# Nanobody substitutions against LolA from Halomonas

A tryptophan, set in a β-strand among leucines and valines, is the most distinctive residue of this site on LolA, the outer membrane lipoprotein carrier protein of Halomonas. Its broad indole ring offers both a hydrophobic face and a hydrogen-bond donor. The binder is a 125-residue nanobody, and both chains are numbered sequentially, without an antibody numbering scheme.

Target: MRYSLLALLLTVSLAATASDTETAPNVGTGSGANASLDLAELSQRLSEKAPECVEFQQQRWLADLGTQVDSQGYFQRQPQGFIWQTLAPVNDRVVLTPDNPDLPPGLKTMLPVLSGLLQGNWASLEQHFSIDLQGSIKQWNTTLTPSDDVVSERLEQIQLNGADRIDQLHLDFRNGDRLMLELSAVSCSDVIGQGSGEQPANDASDTPQEAQGRYQ

Starting nanobody: QVQLVESGGGSVQAGGSLRLSCAASGNISGIFLYGWFRQGPGKEREGVASIGVSDDKTYYTDSVKGRFTISQDNAKNTIYLQMNSLKPEDTAMYFCAGLTASKGGSLFFGYEYYWGRGTQVTVSS

The two are predicted to dock like this:
Amino acid sequence: MRYSLLALLLTVSLAATASDTETAPNVGTGSGANASLDLAELSQRLSEKAPECVEFQQQRWLADLGTQVDSQGYFQRQPQGFIWQTLAPVNDRVVLTPDNPDLPPGLKTMLPVLSGLLQGNWASLEQHFSIDLQGSIKQWNTTLTPSDDVVSERLEQIQLNGADRIDQLHLDFRNGDRLMLELSAVSCSDVIGQGSGEQPANDASDTPQEAQGRYQ
Amino acid sequence: QVQLVESGGGSVQAGGSLRLSCAASGNISGIFLYGWFRQGPGKEREGVASIGVSDDKTYYTDSVKGRFTISQDNAKNTIYLQMNSLKPEDTAMYFCAGLTASKGGSLFFGYEYYWGRGTQVTVSS
């Protein structure tokens, strides 16, 4: 028996419907500094400043167990997706690109939405969500509400906030699961190679011995 | 393939104690969390307790807090549920579960369960 909510979320992306007129960006109104906050302008700025490598910290509430699971790792941007490397609680690497034959079809379908969401390319998201944008270009927050029945059966909302970059993402799922993702830009030279299965030539601290004891 | 085998179930009078065990074997390196679920007669399956493999962080449903304790022995790949002060409403089939990230690797993208066959706990008044 399996309870995979992301498998359901992944299938929802195929059922996107026409945009909702209530999803129009907040045009011409910014914070009390009279700054205009335009969805297209914010999306362009986020895309231009999207880092190649991002560290993440993730918290996921599992409603059916009444528990929280934390994970961490990094992802590296690719032309049509990203490489997602989880370092804890398990070491796992996923090539999230359309040309990867090992991706489940549902995840492959979700890839444009995930890429747009995480990298600030939000044009495709307006087809699936009504978007409420608030704050200023320097400190914004955005609520995405599903705009079609298929998406709304699985997902209640997405919330993002940030400044020059996306800092946090929150997902509320219909089944009561909640997910929070904290993002930090990082130099690729500082992260690439972690979790490759080859350990550093140092087994004094952070030793594979602790990890091996858990993964038997 | 992952196998989870529960034991320790049985019948006990209200106020009594039982200790459930779940032996995990096979390719368990991807499991990040173990949990106990239960299903009473005519009821939906519900989560009871969970423990994180690497951090020992535990959670309990409200109805069992203070009475049940989940623990793990990593050397034996075994998960325990100590059940004290048992009540008739604790009567259920108890299932051990192990959670892994869904295919595609990240908890961001989902998770899957491995289930044991269950062990019966019956609490008489």

All structures and effects described here come from comparing computed models, and none is measured.

Initially, the nanobody's CDR3 places Ser106, Phe108 and Phe109 against that tryptophan, the target's Trp84. The binder's Tyr111 and Tyr113 hydrogen-bond to target Asp177 and Asp64 respectively, while Phe32 of CDR1 rests on target Val69 and Pro89. Each mutant is built from, and compared with, the incumbent, meaning the best design so far.

## G104P, L107P and F109G

This CDR3 mutant scores below the starting design. The binder's Phe109 had lain against target Trp84, Leu96, Leu107 and Leu114; glycine offers only a backbone hydrogen bond to Arg60. In the shifted pose, the new Pro104 meets target Val94, and Pro107 trades Arg60, Val69 and Pro89 for Trp84 and nearby leucines. Losing the aromatic ring is a plausible cost, although the prolines may contribute.

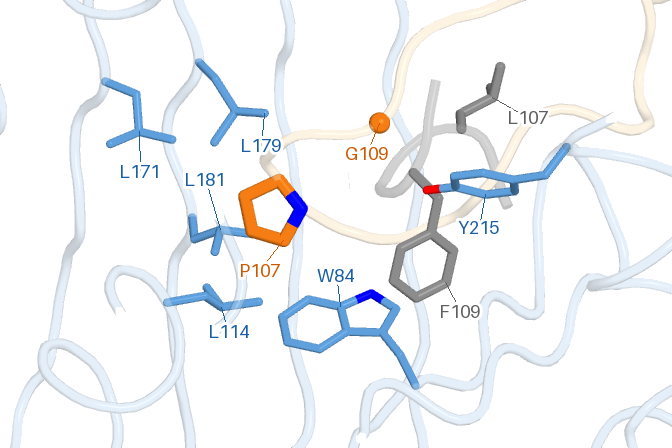
L107P and F109G near target Trp84, Leu114 and Leu179, with the old binder laid onto the new pose, old side chains gray, new ones orange and target residues blue. Dashes in these pictures mark polar contacts in a single prediction; the discussion ignores those that don't recur across predictions.

## S54M, K57L and S102N

Together, S54M and K57L in CDR2 and S102N in CDR3 are predicted to be harmless. The original residues only graze target Pro89, Asp70 and Ser4 respectively, and their replacements make no lasting contact. With little to lose, these peripheral positions appear tolerant, and the starting design stays.

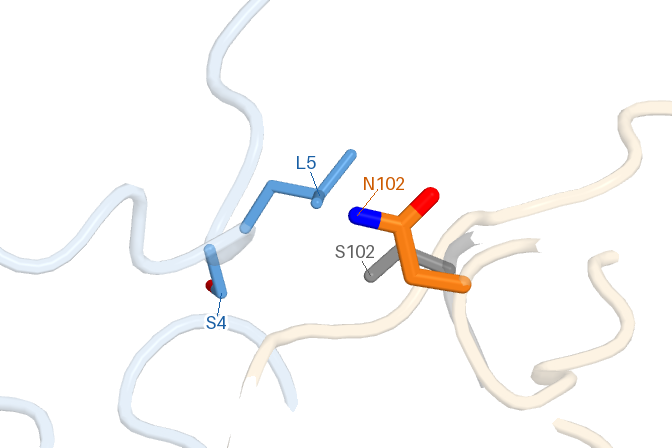
S102N beside target Ser4 and Leu5.

## G105A

With G105A in CDR3, the mutant scores level with the incumbent. Glycine brushes target Asp92 and Val94, and alanine brushes Val94 and Leu107. A methyl group seems to fit, although the pose moves and the binder's Phe108 and Tyr111 lose their hydrogen bonds to target Gln58 and Asp177.

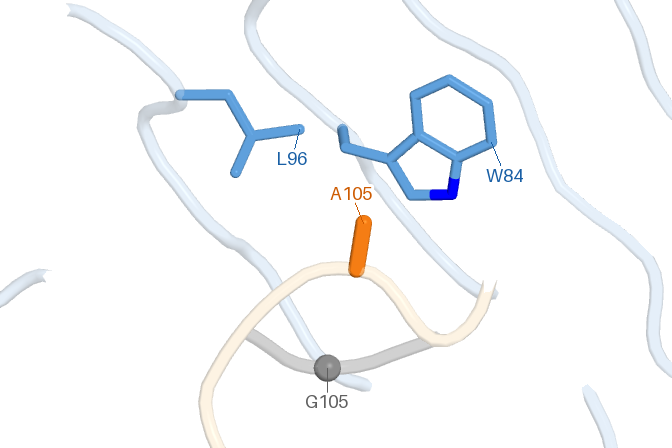
G105A near target Trp84 and Leu96, with the old binder laid onto the new pose.

## S106Y

S106Y is expected to leave affinity about the same. This CDR3 serine packs against and hydrogen-bonds to target Trp84, whereas tyrosine only skims Arg60. The binder's Phe108 also loses its hold on target Gln58 and Leu179. The contacts do not explain why these losses are tolerated.

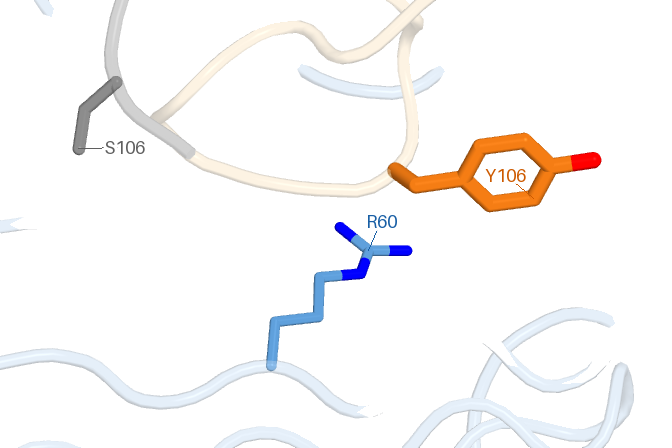
S106Y beside target Arg60, with the old binder laid onto the new pose.

## S102Y

No appreciable change in binding is predicted for S102Y. Where the CDR3 serine hardly reaches target Ser4, tyrosine hydrogen-bonds to the backbone of target Asp102 and lies against target Pro104 and Leu107. Added contacts do not guarantee a better design, and the substitution is not retained.

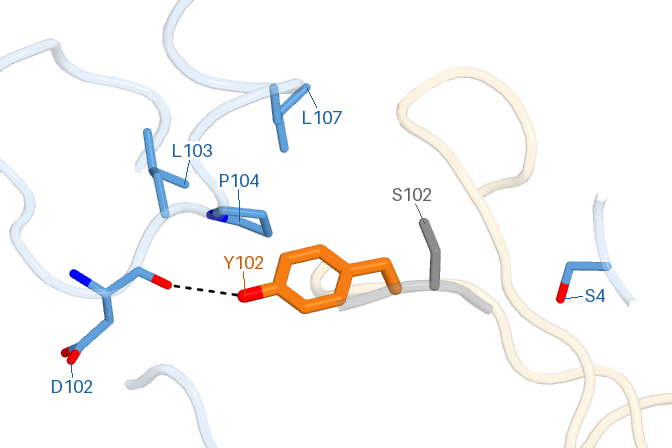
S102Y with target Ser4, Asp102, Pro104 and Leu107.

## Y59E

The CDR2 substitution Y59E is predicted to improve binding, and it enters the incumbent. Tyrosine covers target Gly66 and Thr67, while glutamate keeps only Thr67. A smaller, charged side chain may suit this polar spot, but no new hydrogen bond or salt bridge accounts for the gain.

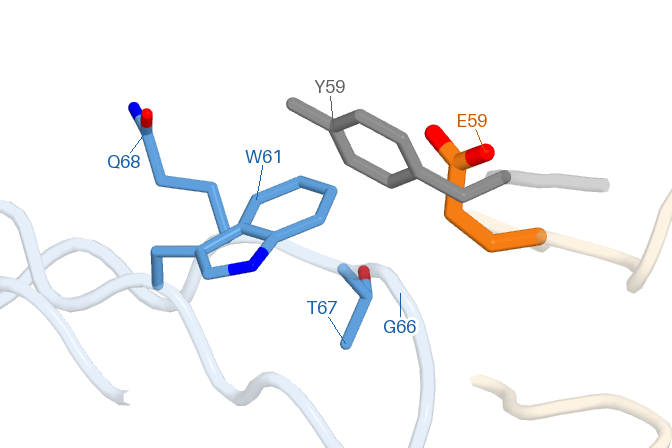
Y59E beside target Gly66, Thr67 and Gln68.

## G104Y

G104Y is expected to enhance affinity and is carried forward alongside Y59E. The CDR3 glycine makes only glancing contacts, whereas tyrosine packs against target Pro104, Leu107 and Pro208, nonpolar partners well suited to a ring. The pose also adjusts: the binder's Ser106 gains hydrogen bonds to target Gln58 and Arg60, and Phe108 leaves Trp84. The benefit may come from the ring, the rearrangement or both.

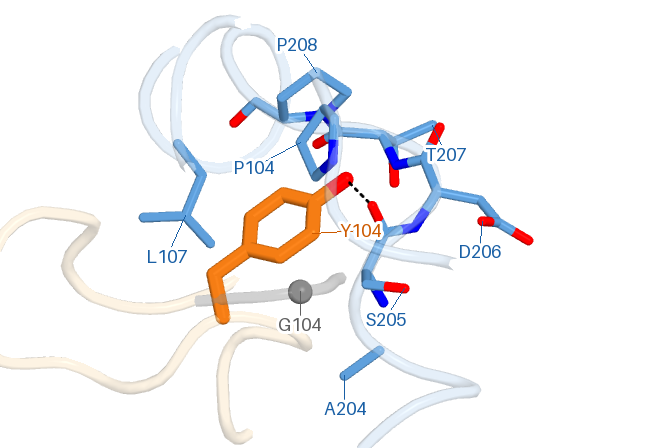
G104Y among target Pro104, Leu107 and Pro208.

## S102E, L107W and Y111M

These CDR3 substitutions are predicted to weaken binding, and are discarded. The binder's Trp107 reaches more of the leucine-rich surface around target Trp84 than leucine did, but gives up the backbone hydrogen bond to Arg60. Met111 keeps target Arg60 while losing Leu62 and Val69, and Glu102 finds no stable partner. Extra hydrophobic bulk apparently fails to compensate, though no single substitution can be blamed.

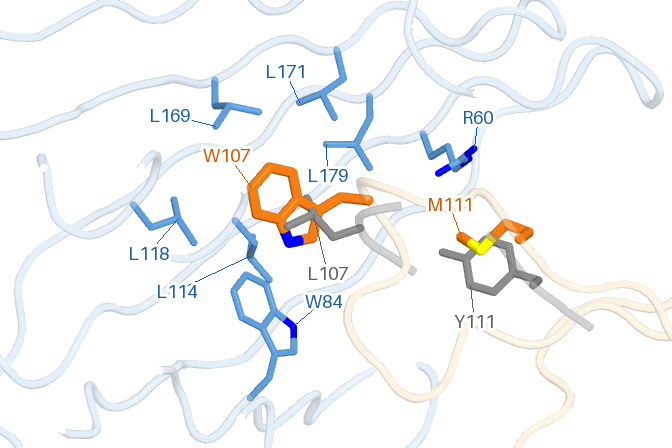
L107W and Y111M with target Arg60, Trp84, Leu114 and Leu179.

## L99P, K103H and Y104D

This CDR3 combination scores far below the incumbent, which stands. The binder's Leu99 and Lys103 had only faint contacts; proline still grazes target Leu62, and histidine holds nothing. The clearer loss is at binder position 104, where aspartate abandons target Pro104, Leu107 and Pro208. A carboxylate is probably a poor match for those nonpolar residues, though proline may also distort the loop's base.

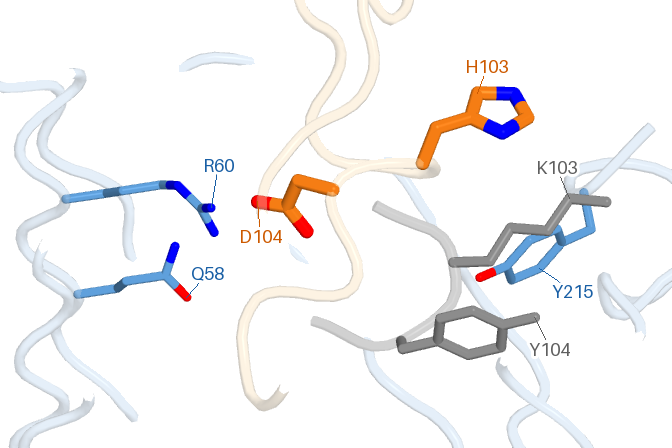
Y104D and K103H with target Gln58, Arg60 and Tyr215, the old binder laid onto the new pose.

## G110Q

G110Q alone is expected to reduce affinity sharply, so glycine stays. This CDR3 residue scarcely contacts target Arg60, while glutamine reaches Leu6. The pose shifts, and the binder's Ser106 exchanges its hydrogen bonds with target Gln58 and Arg60 for one with Asp92. Glycine may matter here for its small size or its backbone freedom.

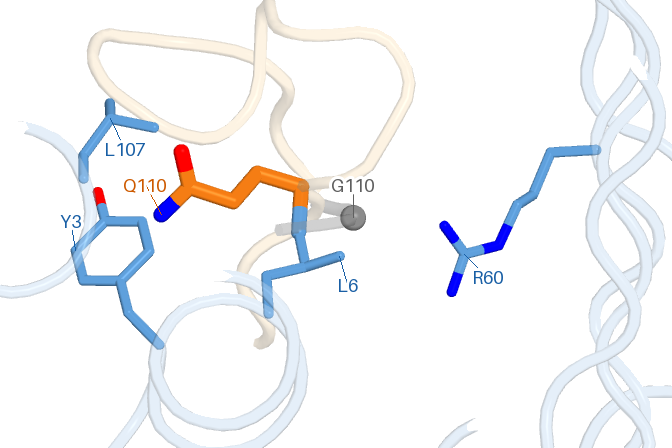
G110Q with target Tyr3, Leu6 and Arg60.

## E59I, S106T and F108Y

The mutant combining E59I in CDR2 with S106T and F108Y in CDR3 is predicted to impair binding severely and is dropped. Threonine preserves serine's hydrogen bonds to target Gln58 and Arg60, but isoleucine loosens the contact with Thr67. The binder's Tyr108 keeps target Met110, Leu114 and Leu155 while trading Leu171 for Arg154. A hydroxyl in such greasy surroundings could be costly, as could the loss of the binder's Glu59.

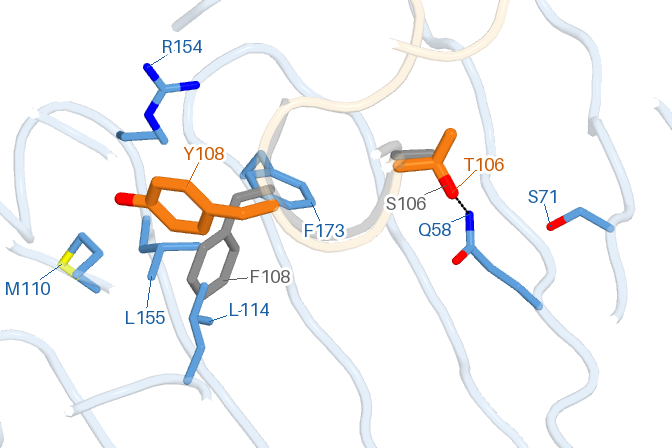
F108Y and S106T with target Gln58, Met110, Leu114, Arg154 and Leu155.

## F32Y, V53T and L107I

This mutant scores above the incumbent and replaces it. In CDR1, Tyr32 retains phenylalanine's contacts with target Val69, Pro89 and Val90, while CDR2 position 53 remains without a firm partner. In CDR3, Ile107 keeps the backbone hydrogen bond to target Arg60 but moves from Trp84, Leu179 and Leu181 to Gln58 and Val69, and the binder's Ser106 bonds to Trp84 again. A β-branched residue may favor this strand-like pairing, but the credit belongs to the set.

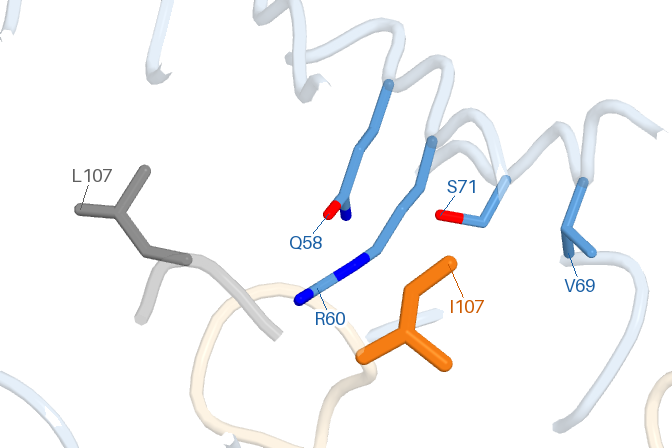
L107I with target Gln58, Arg60 and Val69, the old binder laid onto the new pose.

## F109I, G110I and Y113L

These CDR3 substitutions are predicted to be very harmful and are not kept. The mutant cannot be placed reliably, so its contacts are unknown. In the incumbent, Phe109 nestles among target Phe82, Trp84, Val94, Leu96, Leu107 and Leu114, Gly110 brushes Ala7, and Tyr113 hydrogen-bonds to Asp64. Removing both rings and the flexible glycine plausibly undermines the whole loop.

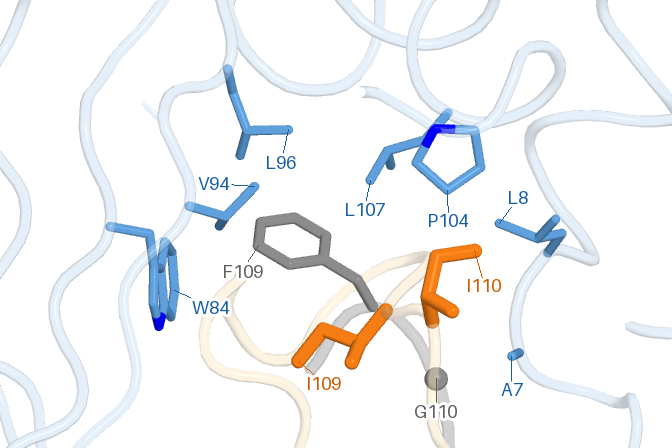
F109I and G110I near target Ala7, Trp84 and Leu96, with the mutant laid onto the earlier design's pose.

## G105R

G105R is predicted to weaken binding, leaving the incumbent in place. The CDR3 glycine sits lightly against target Trp84, Thr86 and Asp92 to Val94, whereas arginine only brushes target Pro104. The binder's Ser106 loses Trp84, and Ile107 loses Gln58. Since alanine was tolerated in an earlier background, the likely problem is arginine's bulk or charge.

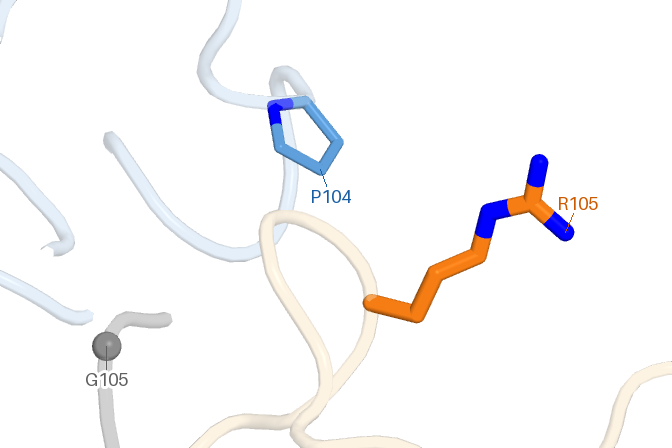
G105R beside target Pro104, with the old binder laid onto the new pose.

## Y111V

A large drop in affinity is expected from Y111V, which is set aside. Valine at this CDR3 position still touches target Arg60 and Leu62, but cannot make tyrosine's hydrogen bond to Asp177, and the binder's Phe108 slips off Gln58. That Asp177 bond vanished harmlessly with G105A, so the ring's size and shape probably matter too.

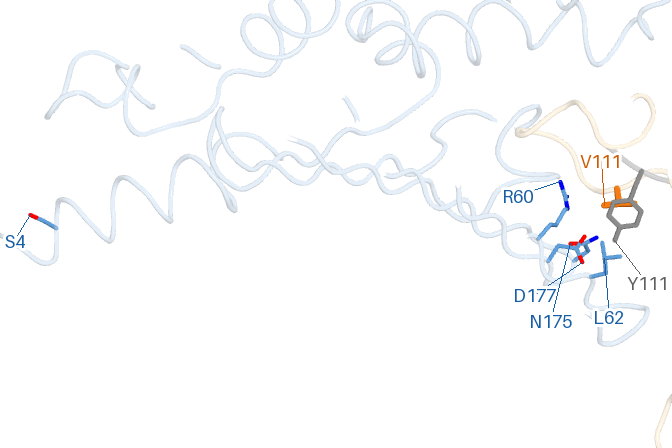
Y111V with target Arg60, Leu62 and Asp177.

## A101T, I107L and Y111F

This set of CDR3 substitutions scores far below the incumbent and is rejected. The binder's Thr101, like alanine, only skims target Asp92. Its Leu107 leaves Gln58, Val69 and the Arg60 backbone bond for Trp84 and neighboring leucines. Phe111 keeps target Arg60 and Leu62 but lacks the hydroxyl for Asp177. The lost hydrogen bonds and the displaced loop could both contribute.

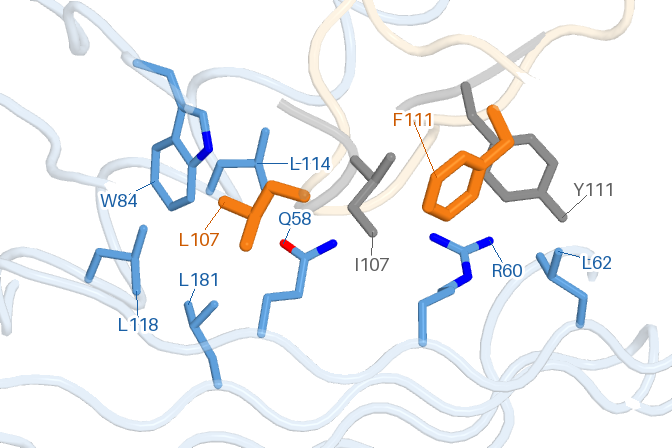
I107L and Y111F with target Gln58, Arg60, Leu62 and Trp84, the old binder laid onto the new pose.

## Y32R

Y32R in CDR1 is predicted to impair binding greatly, so tyrosine remains. Arginine keeps target Pro89 and gains a hydrogen bond to the Asp70 backbone, but loses Val69 and Val90. The binder's Ser106 also parts from target Trp84. As phenylalanine and tyrosine both cover this nonpolar patch, it appears to prefer a ring to a charged chain.

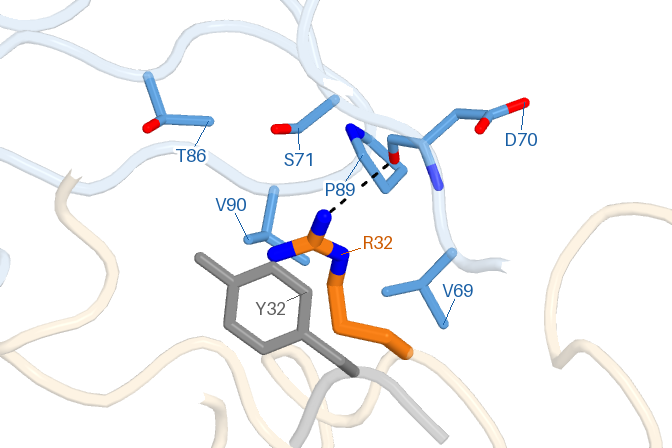
Y32R with target Val69, Asp70, Pro89 and Val90.

## The final design and what LolA favors

The best design carries F32Y, V53T, Y59E, G104Y and L107I. It scores far above the starting nanobody, and its interface is predicted with confidence.

Final nanobody: QVQLVESGGGSVQAGGSLRLSCAASGNISGIYLYGWFRQGPGKEREGVASIGTSDDKTEYTDSVKGRFTISQDNAKNTIYLQMNSLKPEDTAMYFCAGLTASKYGSIFFGYEYYWGRGTQVTVSS

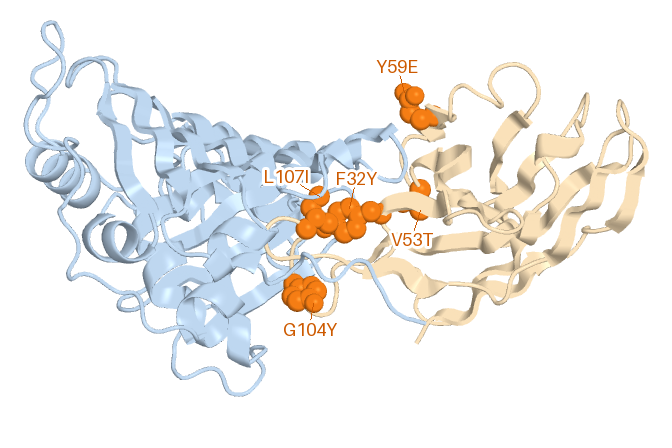
The final complex, with the target pale blue, the binder pale orange and the side chains that differ from the start shown as orange spheres.

The predictions favor a CDR3 that presents hydrophobic rings to target Trp84 and its surroundings. The binder's Phe108 covers Leu179 and Leu181, and Phe109 reaches Phe82, Val94, Leu96 and Leu114, although neither was changed alone. Backbone hydrogen bonds from the binder's Ile107 and Phe108 to target Arg60 and Gln58 accompany this packing, while Tyr111 and Tyr113 combine ring contacts with hydrogen bonds to target Asp177 and Asp64.

Single substitutions give the firmest guidance. On the binder, the models prefer an aromatic residue at 32, glutamate over tyrosine at 59, a small residue at 105, glycine at 110 and tyrosine at 111. They also prefer tyrosine to glycine at 104, although its partners vary with the pose and it ends up against target Ala7. Binder positions 54, 57, 102 and 106 tolerate some change without gain. The predictions discourage arginine at 32 or 105, glutamine at 110 and a shortened side chain at 111, each of which disturbs the way CDR3 sits on the target.